The target is a DUF3806 domain-containing protein from Variovorax.

Target sequence: MDRQRAHVAALLQKHRPGHRFQRSPADFAELQSLVDAHVVQNMDTWGLQALGVVFGDALQAANAPLAWCEVTDEFGTDPTLRVGSTSYQVNALTMISKRIERGETVDVLDLANHVKQSVAQATGGKQ

Starting minibinder: MSKLRFVPEAPKPLSVEEVAEEEGDADEFPPELREALEEFYRENPDLLKSDVSFFGEFNGKIYYIRSRRDGLRIALLR

Backbone model:
Amino acid sequence: MDRQRAHVAALLQKHRPGHRFQRSPADFAELQSLVDAHVVQNMDTWGLQALGVVFGDALQAANAPLAWCEVTDEFGTDPTLRVGSTSYQVNALTMISKRIERGETVDVLDLANHVKQSVAQATGGKQ
Amino acid sequence: MSKLRFVPEAPKPLSVEEVAEEEGDADEFPPELREALEEFYRENPDLLKSDVSFFGEFNGKIYYIRSRRDGLRIALLR
Repeated sequence: MDRQRAHVAALLQKHRPGHRFQRSPADFAELQSLVDAHVVQNMDTWGLQALGVVFGDALQAANAPLAWCEVTDEFGTDPTLRVGSTSYQVNALTMISKRIERGETVDVLDLANHVKQSVAQATGGKQ
Repeated sequence: MSKLRFVPEAPKPLSVEEVAEEEGDADEFPPELREALEEFYRENPDLLKSDVSFFGEFNGKIYYIRSRRDGLRIALLR
């Protein structure tokens, strides 16, 4: 994942000089700018999932219970965001890429809001 | 009608490959499970839109509902 983080940071620096990812909710808007400009080609699965890594970092910063973990299945081991000690697993790596690959318009903040609601549900949360 | 109930703690820490008895699309399971899952998502719409995988209990059986890149996959656990 660190190579993918570095890749997306380089894309942002090229696309919007002086902008930086902060691992904060501010990063959703920076990701949206990259998605809107189509700086990653639809066929570049590794690059599209790199957006997912940075998205997941921002989700973790925005939702304290989230933590990166690894999930192993019949296809291999993949990083995912787990909600605390609950069984909820947010598949952040592919949330952006799968929608782009399907030809859908991606609203990064809308996705983040749905994650926020799911986290609240998983924790028996208020609000 | 029986409801799908969210299981807040993961079953014992075994990988799904070690414990799954059946795996497939929702269409490969009894219609009652598909109906219960649809009702569950109707009550919890954010789970579908946020690509969440989770464990659910239905009629005494534990299912792992996986949100995968190519769609939902369901595994019946032991």

Every structure and effect described here comes from comparing computed models of the complex, and none has been measured.

## Round 1: Ala10Trp

The binder's Ala10 sits in a loop against target Ser87. Following Ala10Trp, the binder is predicted to bind more tightly, and this becomes the working design. The indole reaches target Val71, Arg82 and Gln89 as well as Ser87, probably covering surface that a methyl group leaves open.

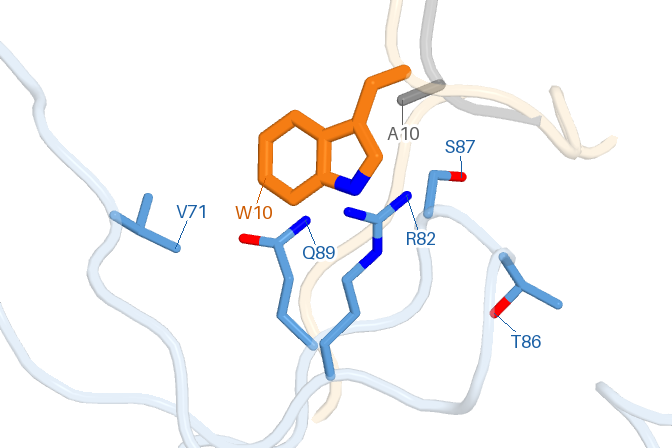
Ala10Trp near target Val71, Arg82, Ser87 and Gln89, with the old side chain gray, the new one orange and the target's residues blue. Each close-up shows one of several predicted models, with close polar atoms joined by dashes; the discussion ignores those that don't recur across predictions.

## Round 2: Asp46His/Phe54Gln/Phe55Leu

Asp46, in the binder's second helix, hydrogen-bonds to target His114, while the strand residues Phe54 and Phe55 rest on target Tyr88 and Ser87. Predicted binding is on par with the working design, which stays. His46 bonds to target Gln121 instead, and both strand positions keep their partners. Gains and losses may cancel.

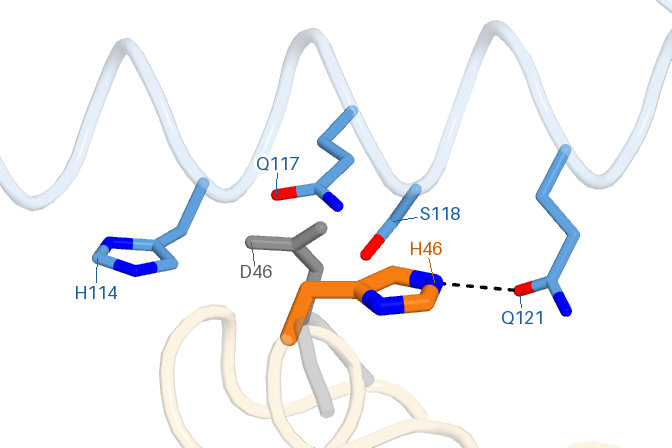
Asp46His beside target His114, Gln117, Ser118 and Gln121.

## Round 3: Phe6Lys/Val19Asn/Phe54Gln

The binder's Phe6 and Phe54 both lean on target Tyr88, and Val19 has no steady contact. All told, this variant is modelled to bind more strongly, and all three swaps are kept. Gln54 still meets Tyr88, Lys6 only grazes it, and Asn19 stays clear. Tyr88 apparently needs no aromatic partner here, but the contacts do not explain the gain.

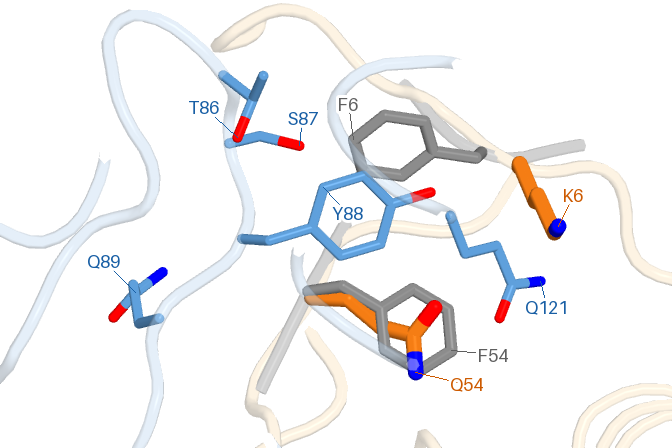
Phe54Gln and Phe6Lys around target Ser87, Tyr88 and Gln121.

## Round 4: Asp46His/Ser50Ala/Arg66Lys

The binder's Asp46 and Ser50 hydrogen-bond to target His114 and Ser118, respectively, and its strand residue Arg66 forms salt bridges with target Asp73 and Glu74. The variant is expected to bind less tightly and is dropped. Both hydrogen bonds go, and Lys66 pairs only with Asp73. Any of these losses could contribute.

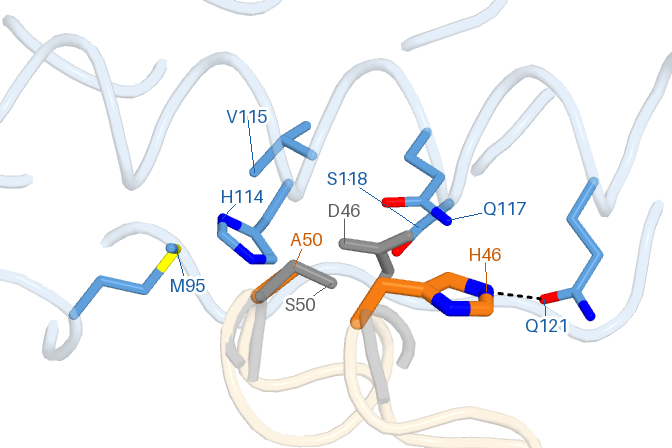
Ser50Ala and Asp46His against target His114, Val115, Ser118 and Gln121.

## Round 5: Asn44Gln/Asp46Glu

These swaps lengthen the binder's Asn44, a loop residue bonded to target Gln121, and Asp46, bonded to target His114. Computed binding is far worse than that of the working design. Gln44 keeps its bond, but Glu46 loses His114 despite carrying the same charge, which suggests that reach matters at position 46.

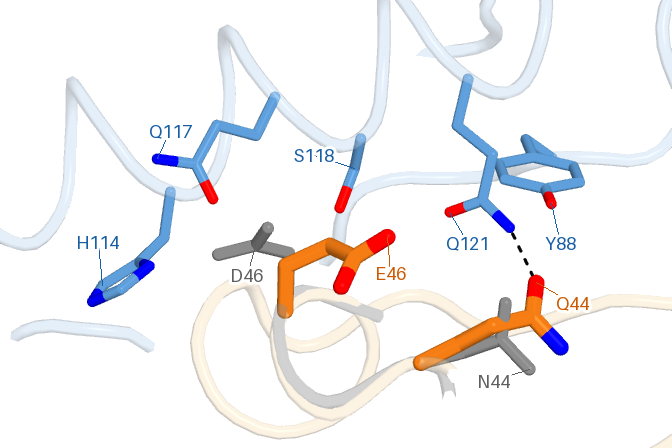
Asp46Glu and Asn44Gln near target His114, Ser118 and Gln121.

## Round 6: Leu37Ile/Asp46His

Leu37, in the binder's first helix, has no lasting contact with the target, whereas Asp46 engages target His114, Gln117 and Ser118. The variant is predicted to bind much more weakly. Ile37 remains outside the interface, and His46 again trades His114 for Gln121. That trade is the likelier cause, though Ile37 could affect the fold.

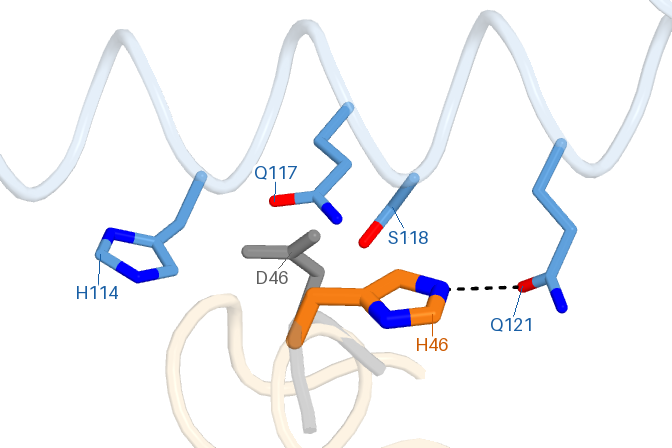
Asp46His among target His114, Gln117, Ser118 and Gln121.

## Round 7: Glu9Leu/Tyr64Asn

The binder's loop residue Glu9 brushes target Ser87, and its strand residue Tyr64 lies against target Gln89 and hydrogen-bonds to it. Following these swaps, the binder is expected to bind far less tightly. The model cannot place it reliably, so new contacts are unknown. Asparagine may be too short to replace the tyrosine.

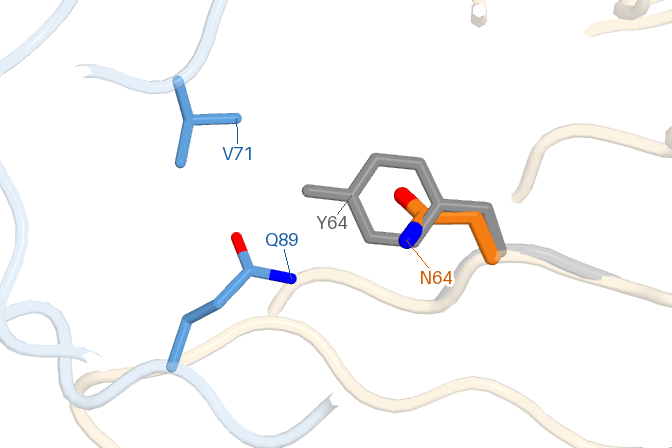
Tyr64Asn near target Val71 and Gln89, with the variant laid onto the earlier design's pose.

## Round 8: Arg66Asn/Arg68Gln

The binder's Arg66 pairs with target Asp73 and Glu74, and Arg68, in the following loop, rests on target Phe75. Predicted binding improves, making this the working design. Asn66 hydrogen-bonds to Asp73, while Gln68 settles against target Asp78, Asn91 and Thr94, and binder Ser67 gains bonds to target Asn91 and Lys98. Smaller neutral residues may let this loop fit more closely, outweighing the lost salt bridges.

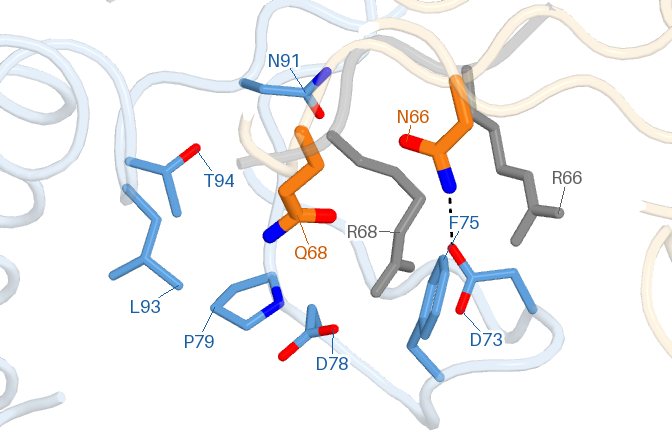
Arg68Gln and Arg66Asn among target Asp73, Phe75, Asp78, Asn91 and Thr94.

## Round 9: Phe55Leu/Asn66Lys/Ser67His

The binder's Phe55 touches target Ser87, Asn66 bonds to target Asp73, and Ser67 bonds to target Asn91 and Lys98. This variant is modelled to bind much more weakly. Leu55 keeps its contact and Lys66 forms salt bridges with target Asp73 and Asp78, but His67 retains only a backbone bond to Asn91. Larger side chains may unsettle the loop.

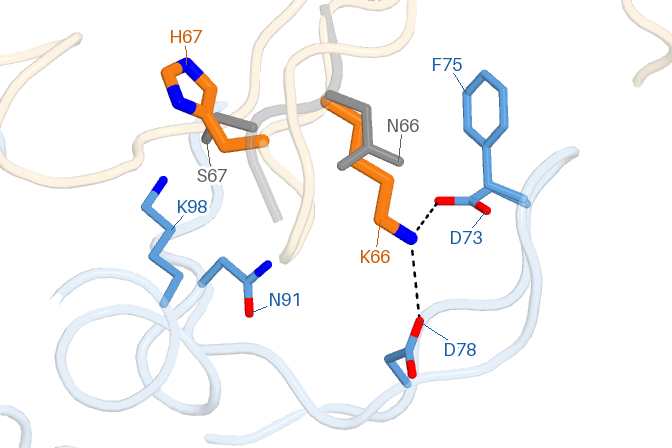
Asn66Lys and Ser67His near target Asp73, Asp78, Asn91 and Lys98.

## Round 10: Leu47Gln/Ser50Met/Gln68His

The binder's Leu47 and Ser50 both meet target Ser118, with Ser50 also nestled against target His114 and Val115, while Gln68 lies by target Thr94. The binder is predicted to hold far less tightly, and no dependable placement emerges. Methionine might crowd the target helix, but the swaps cannot be separated.

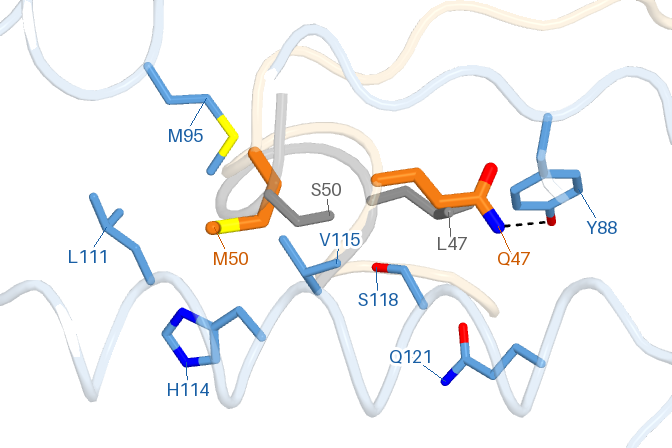
Ser50Met and Leu47Gln near target Tyr88, His114, Val115 and Ser118.

## Round 11: Asp46His/Ser50Ala

The binder's Asp46 and Ser50 tie its second helix to target His114 and Ser118. Computed binding is worse than that of the working design. Ala50 still fits against target His114 and Val115 but has no hydroxyl for Ser118, and His46 lacks the bond to His114. As in round 4, lost polar contacts may be responsible.

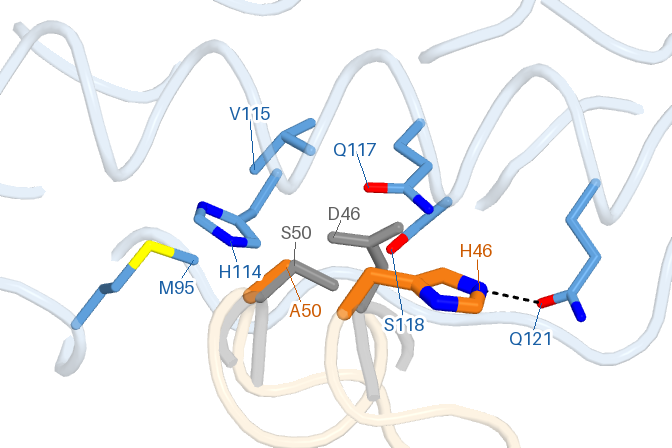
Ser50Ala and Asp46His beside target His114, Val115, Gln117 and Ser118.

## Round 12: Asp46His

Here the binder's Asp46, the partner of target His114, changes alone. The variant is expected to bind much more weakly. His46 lies against target Gln117, Ser118 and Gln121 without hydrogen bonds, so a short carboxylate probably suits this spot better than a ring. The contacts leave unclear why the same swap costs less in rounds 4 and 11, and nothing evident in round 2.

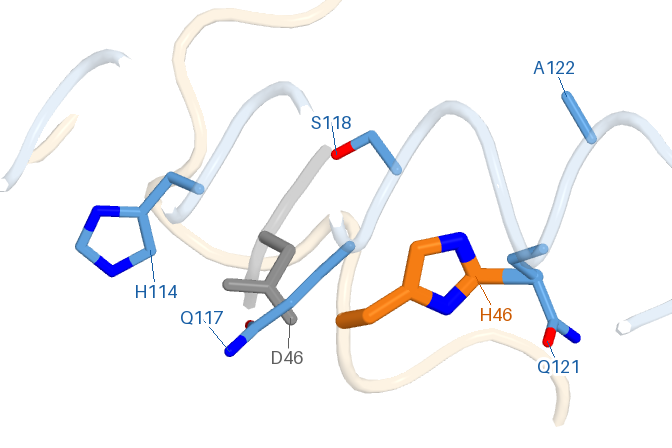
Asp46His with target His114, Gln117, Ser118 and Gln121.

## Round 13: Asn66Lys

The binder's Asn66 hydrogen-bonds to target Asp73. Following Asn66Lys, the binder is predicted to bind less tightly. Lys66 forms salt bridges with target Asp73 and Asp78, but binder Ser67 loses its bond to target Asn91, and binder Tyr64 no longer lies against target Gln89. The complementary charge seems not to repay the disturbance to its neighbours.

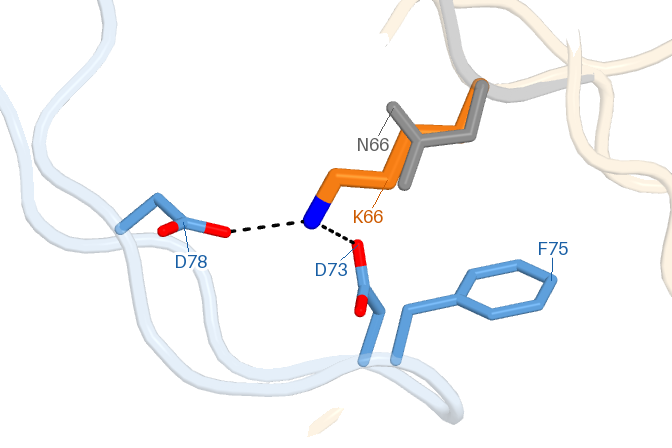
Asn66Lys beside target Asp73, Phe75 and Asp78.

## Round 14: Glu9Pro/Val16Gln/Arg69Lys

The binder's Glu9 and Val16 only skim target Ser87 and Thr72, while Arg69 lies on target Phe75 and pairs with target Asp78. Modelled binding is far worse, and the binder's position becomes uncertain. Proline could distort its loop, or lysine could be a poor substitute for arginine's flat charged group.

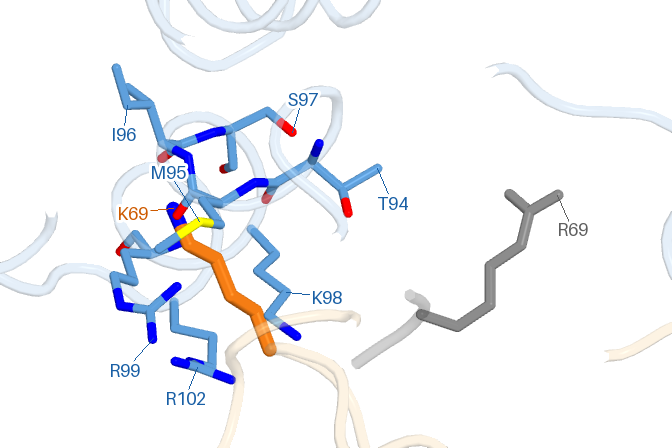
Arg69Lys near target Thr94, Lys98, Arg99 and Arg102, with the variant laid onto the earlier design's pose.

## Round 15: Val7Ile/Glu17Ser/Gln54Glu

The binder's Val7 bonds through its backbone to target Ser87, Glu17 touches target Thr72, and Gln54 rests on target Tyr88. All told, the variant is predicted to bind more weakly. Ile7 keeps its bond and Ser17 gains a backbone bond to Thr72, but Glu54 hardly reaches Tyr88 and binder Phe55 leaves Ser87. A charge at position 54 may loosen this strand.

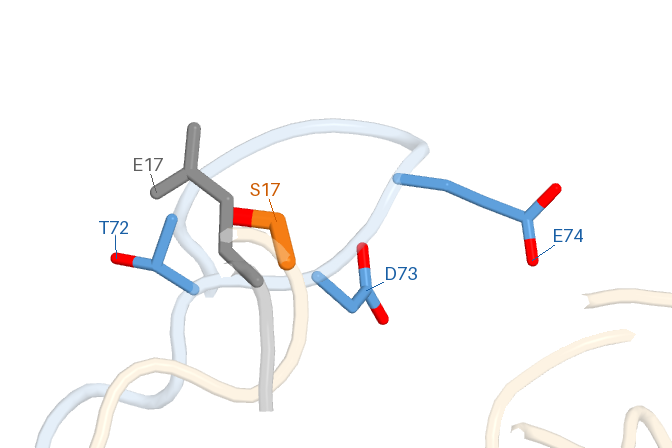
Glu17Ser beside target Thr72, Asp73 and Glu74.

## Round 16: Tyr64Phe/Ser67Asn/Gln68Lys

The binder's Tyr64, Ser67 and Gln68 hydrogen-bond to target Gln89, Asn91 and Thr94, respectively. The variant is expected to bind far less tightly, and the model finds no trustworthy arrangement. Phenylalanine lacks the hydroxyl that could bond to Gln89, and the other swaps may strain the loop, but no single cause is established.

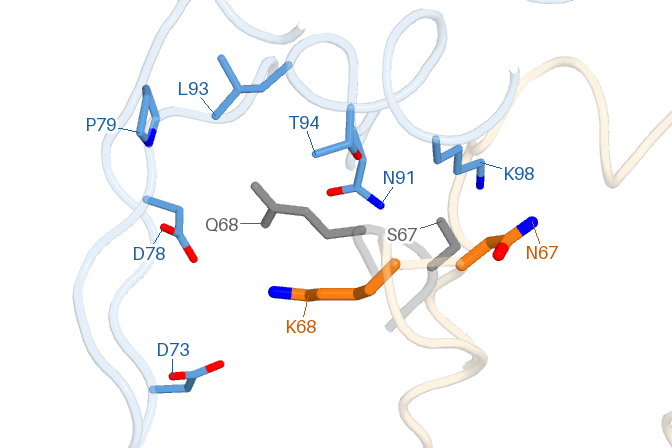
Gln68Lys and Ser67Asn near target Asp78, Asn91, Thr94 and Lys98.

## Round 17: Asp46His/Asn66Lys

The binder's Asp46 and Asn66 bond to target His114 and Asp73, in separate parts of the interface. Predicted binding is far worse than that of the working design. His46 turns to target Gln121, and Lys66 pairs with target Asp73 and Asp78. Each swap is unfavorable alone, and neither appears to rescue the other.

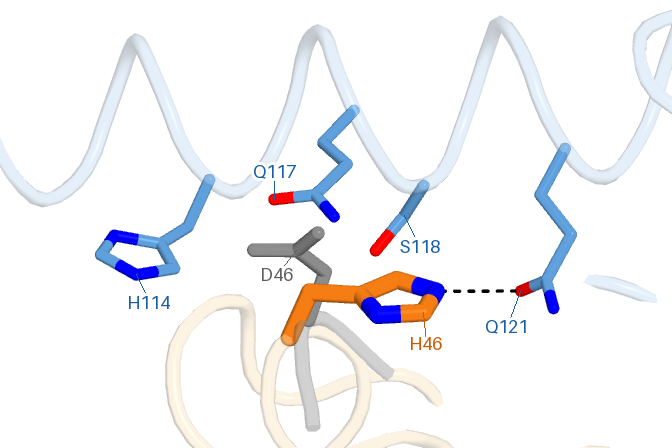
Asp46His near target His114, Gln117, Ser118 and Gln121.

## Round 18: Glu17Val/Glu23Gln/Tyr64Met

The binder's Glu17 touches target Thr72, Glu23 sits close to the like-charged target Glu74, and Tyr64 holds target Gln89. This variant is modelled to bind much more weakly. The binder shifts, Met64 moves to target Ser87, and binder Val7 and Pro8 lose their backbone bonds to that serine. Any relief of charge repulsion seems outweighed by these lost anchors.

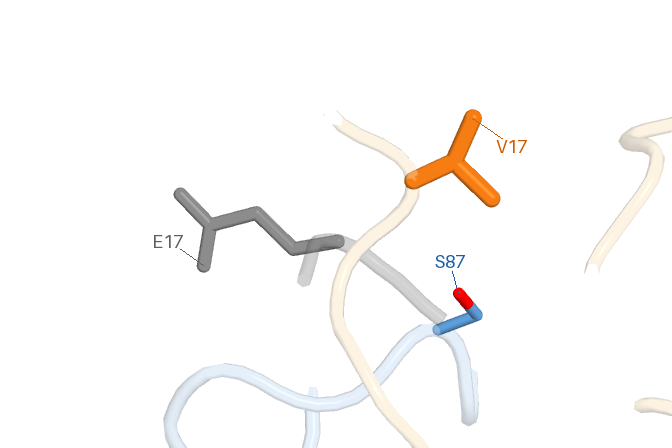
Glu17Val near target Ser87, with the old binder laid onto the new pose.

## Round 19: Ser50Ala/Phe55Leu

The binder's Ser50 bonds to target Ser118, and Phe55 leans on target Ser87. The variant is predicted to bind about as tightly as the working design, which stays. Ala50 loses the bond but still meets target His114 and Val115, and Leu55 still meets Ser87. Small size may matter more than the hydroxyl at position 50.

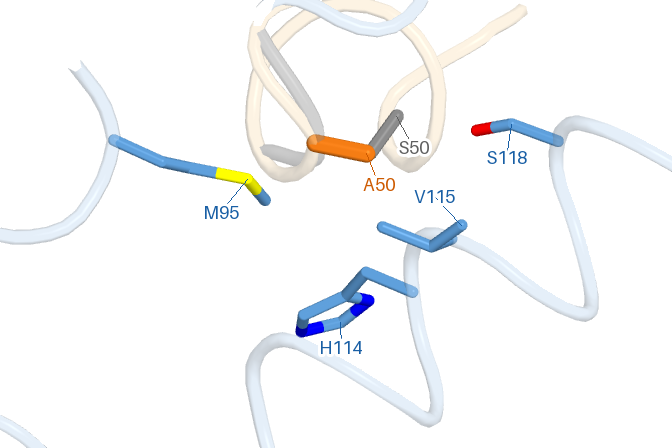
Ser50Ala against target Met95, His114, Val115 and Ser118.

## What the predictions favor

The best design comes from round 8 and carries Phe6Lys/Ala10Trp/Val19Asn/Phe54Gln/Arg66Asn/Arg68Gln. It is confidently placed and predicted to bind far better than the starting binder.

Final sequence: MSKLRKVPEWPKPLSVEENAEEEGDADEFPPELREALEEFYRENPDLLKSDVSQFGEFNGKIYYINSQRDGLRIALLR

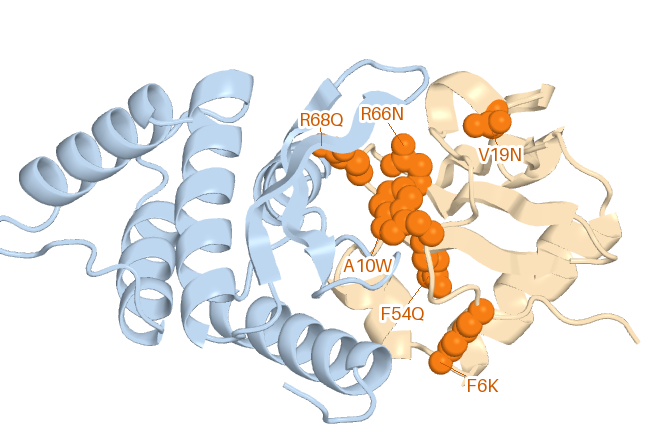
The whole final complex, with the target pale blue, the binder pale orange and the side chains that differ from the start as orange spheres.

Along the target's loop from Ser87 to Asn91, the predictions favor backbone hydrogen bonds from binder positions 7, 8, 51 and 53, a large aromatic at 10, and tyrosine at 64. Every variant replacing Tyr64 fares badly, though each has other swaps too. Neutral glutamine serves at 54, and either phenylalanine or leucine seems acceptable at 55.

Against the target's helices, they favor aspartate at binder position 46 for His114 and a small residue at 50. Binder Asp51, never varied, pairs with target Lys98 and Arg99. Near target Asp73, Asn91 and Thr94, they favor the neutral polar run of binder Asn66, Ser67 and Gln68, followed by Arg69 facing target Asp78.

The clearest swaps to avoid are histidine at 46 and lysine at 66, each unfavorable alone. Glutamate at 46 and larger residues at 50 or 67 are suspect, although tested only in combination. On this target, an added salt bridge does not guarantee better predicted binding if it displaces neighbouring contacts.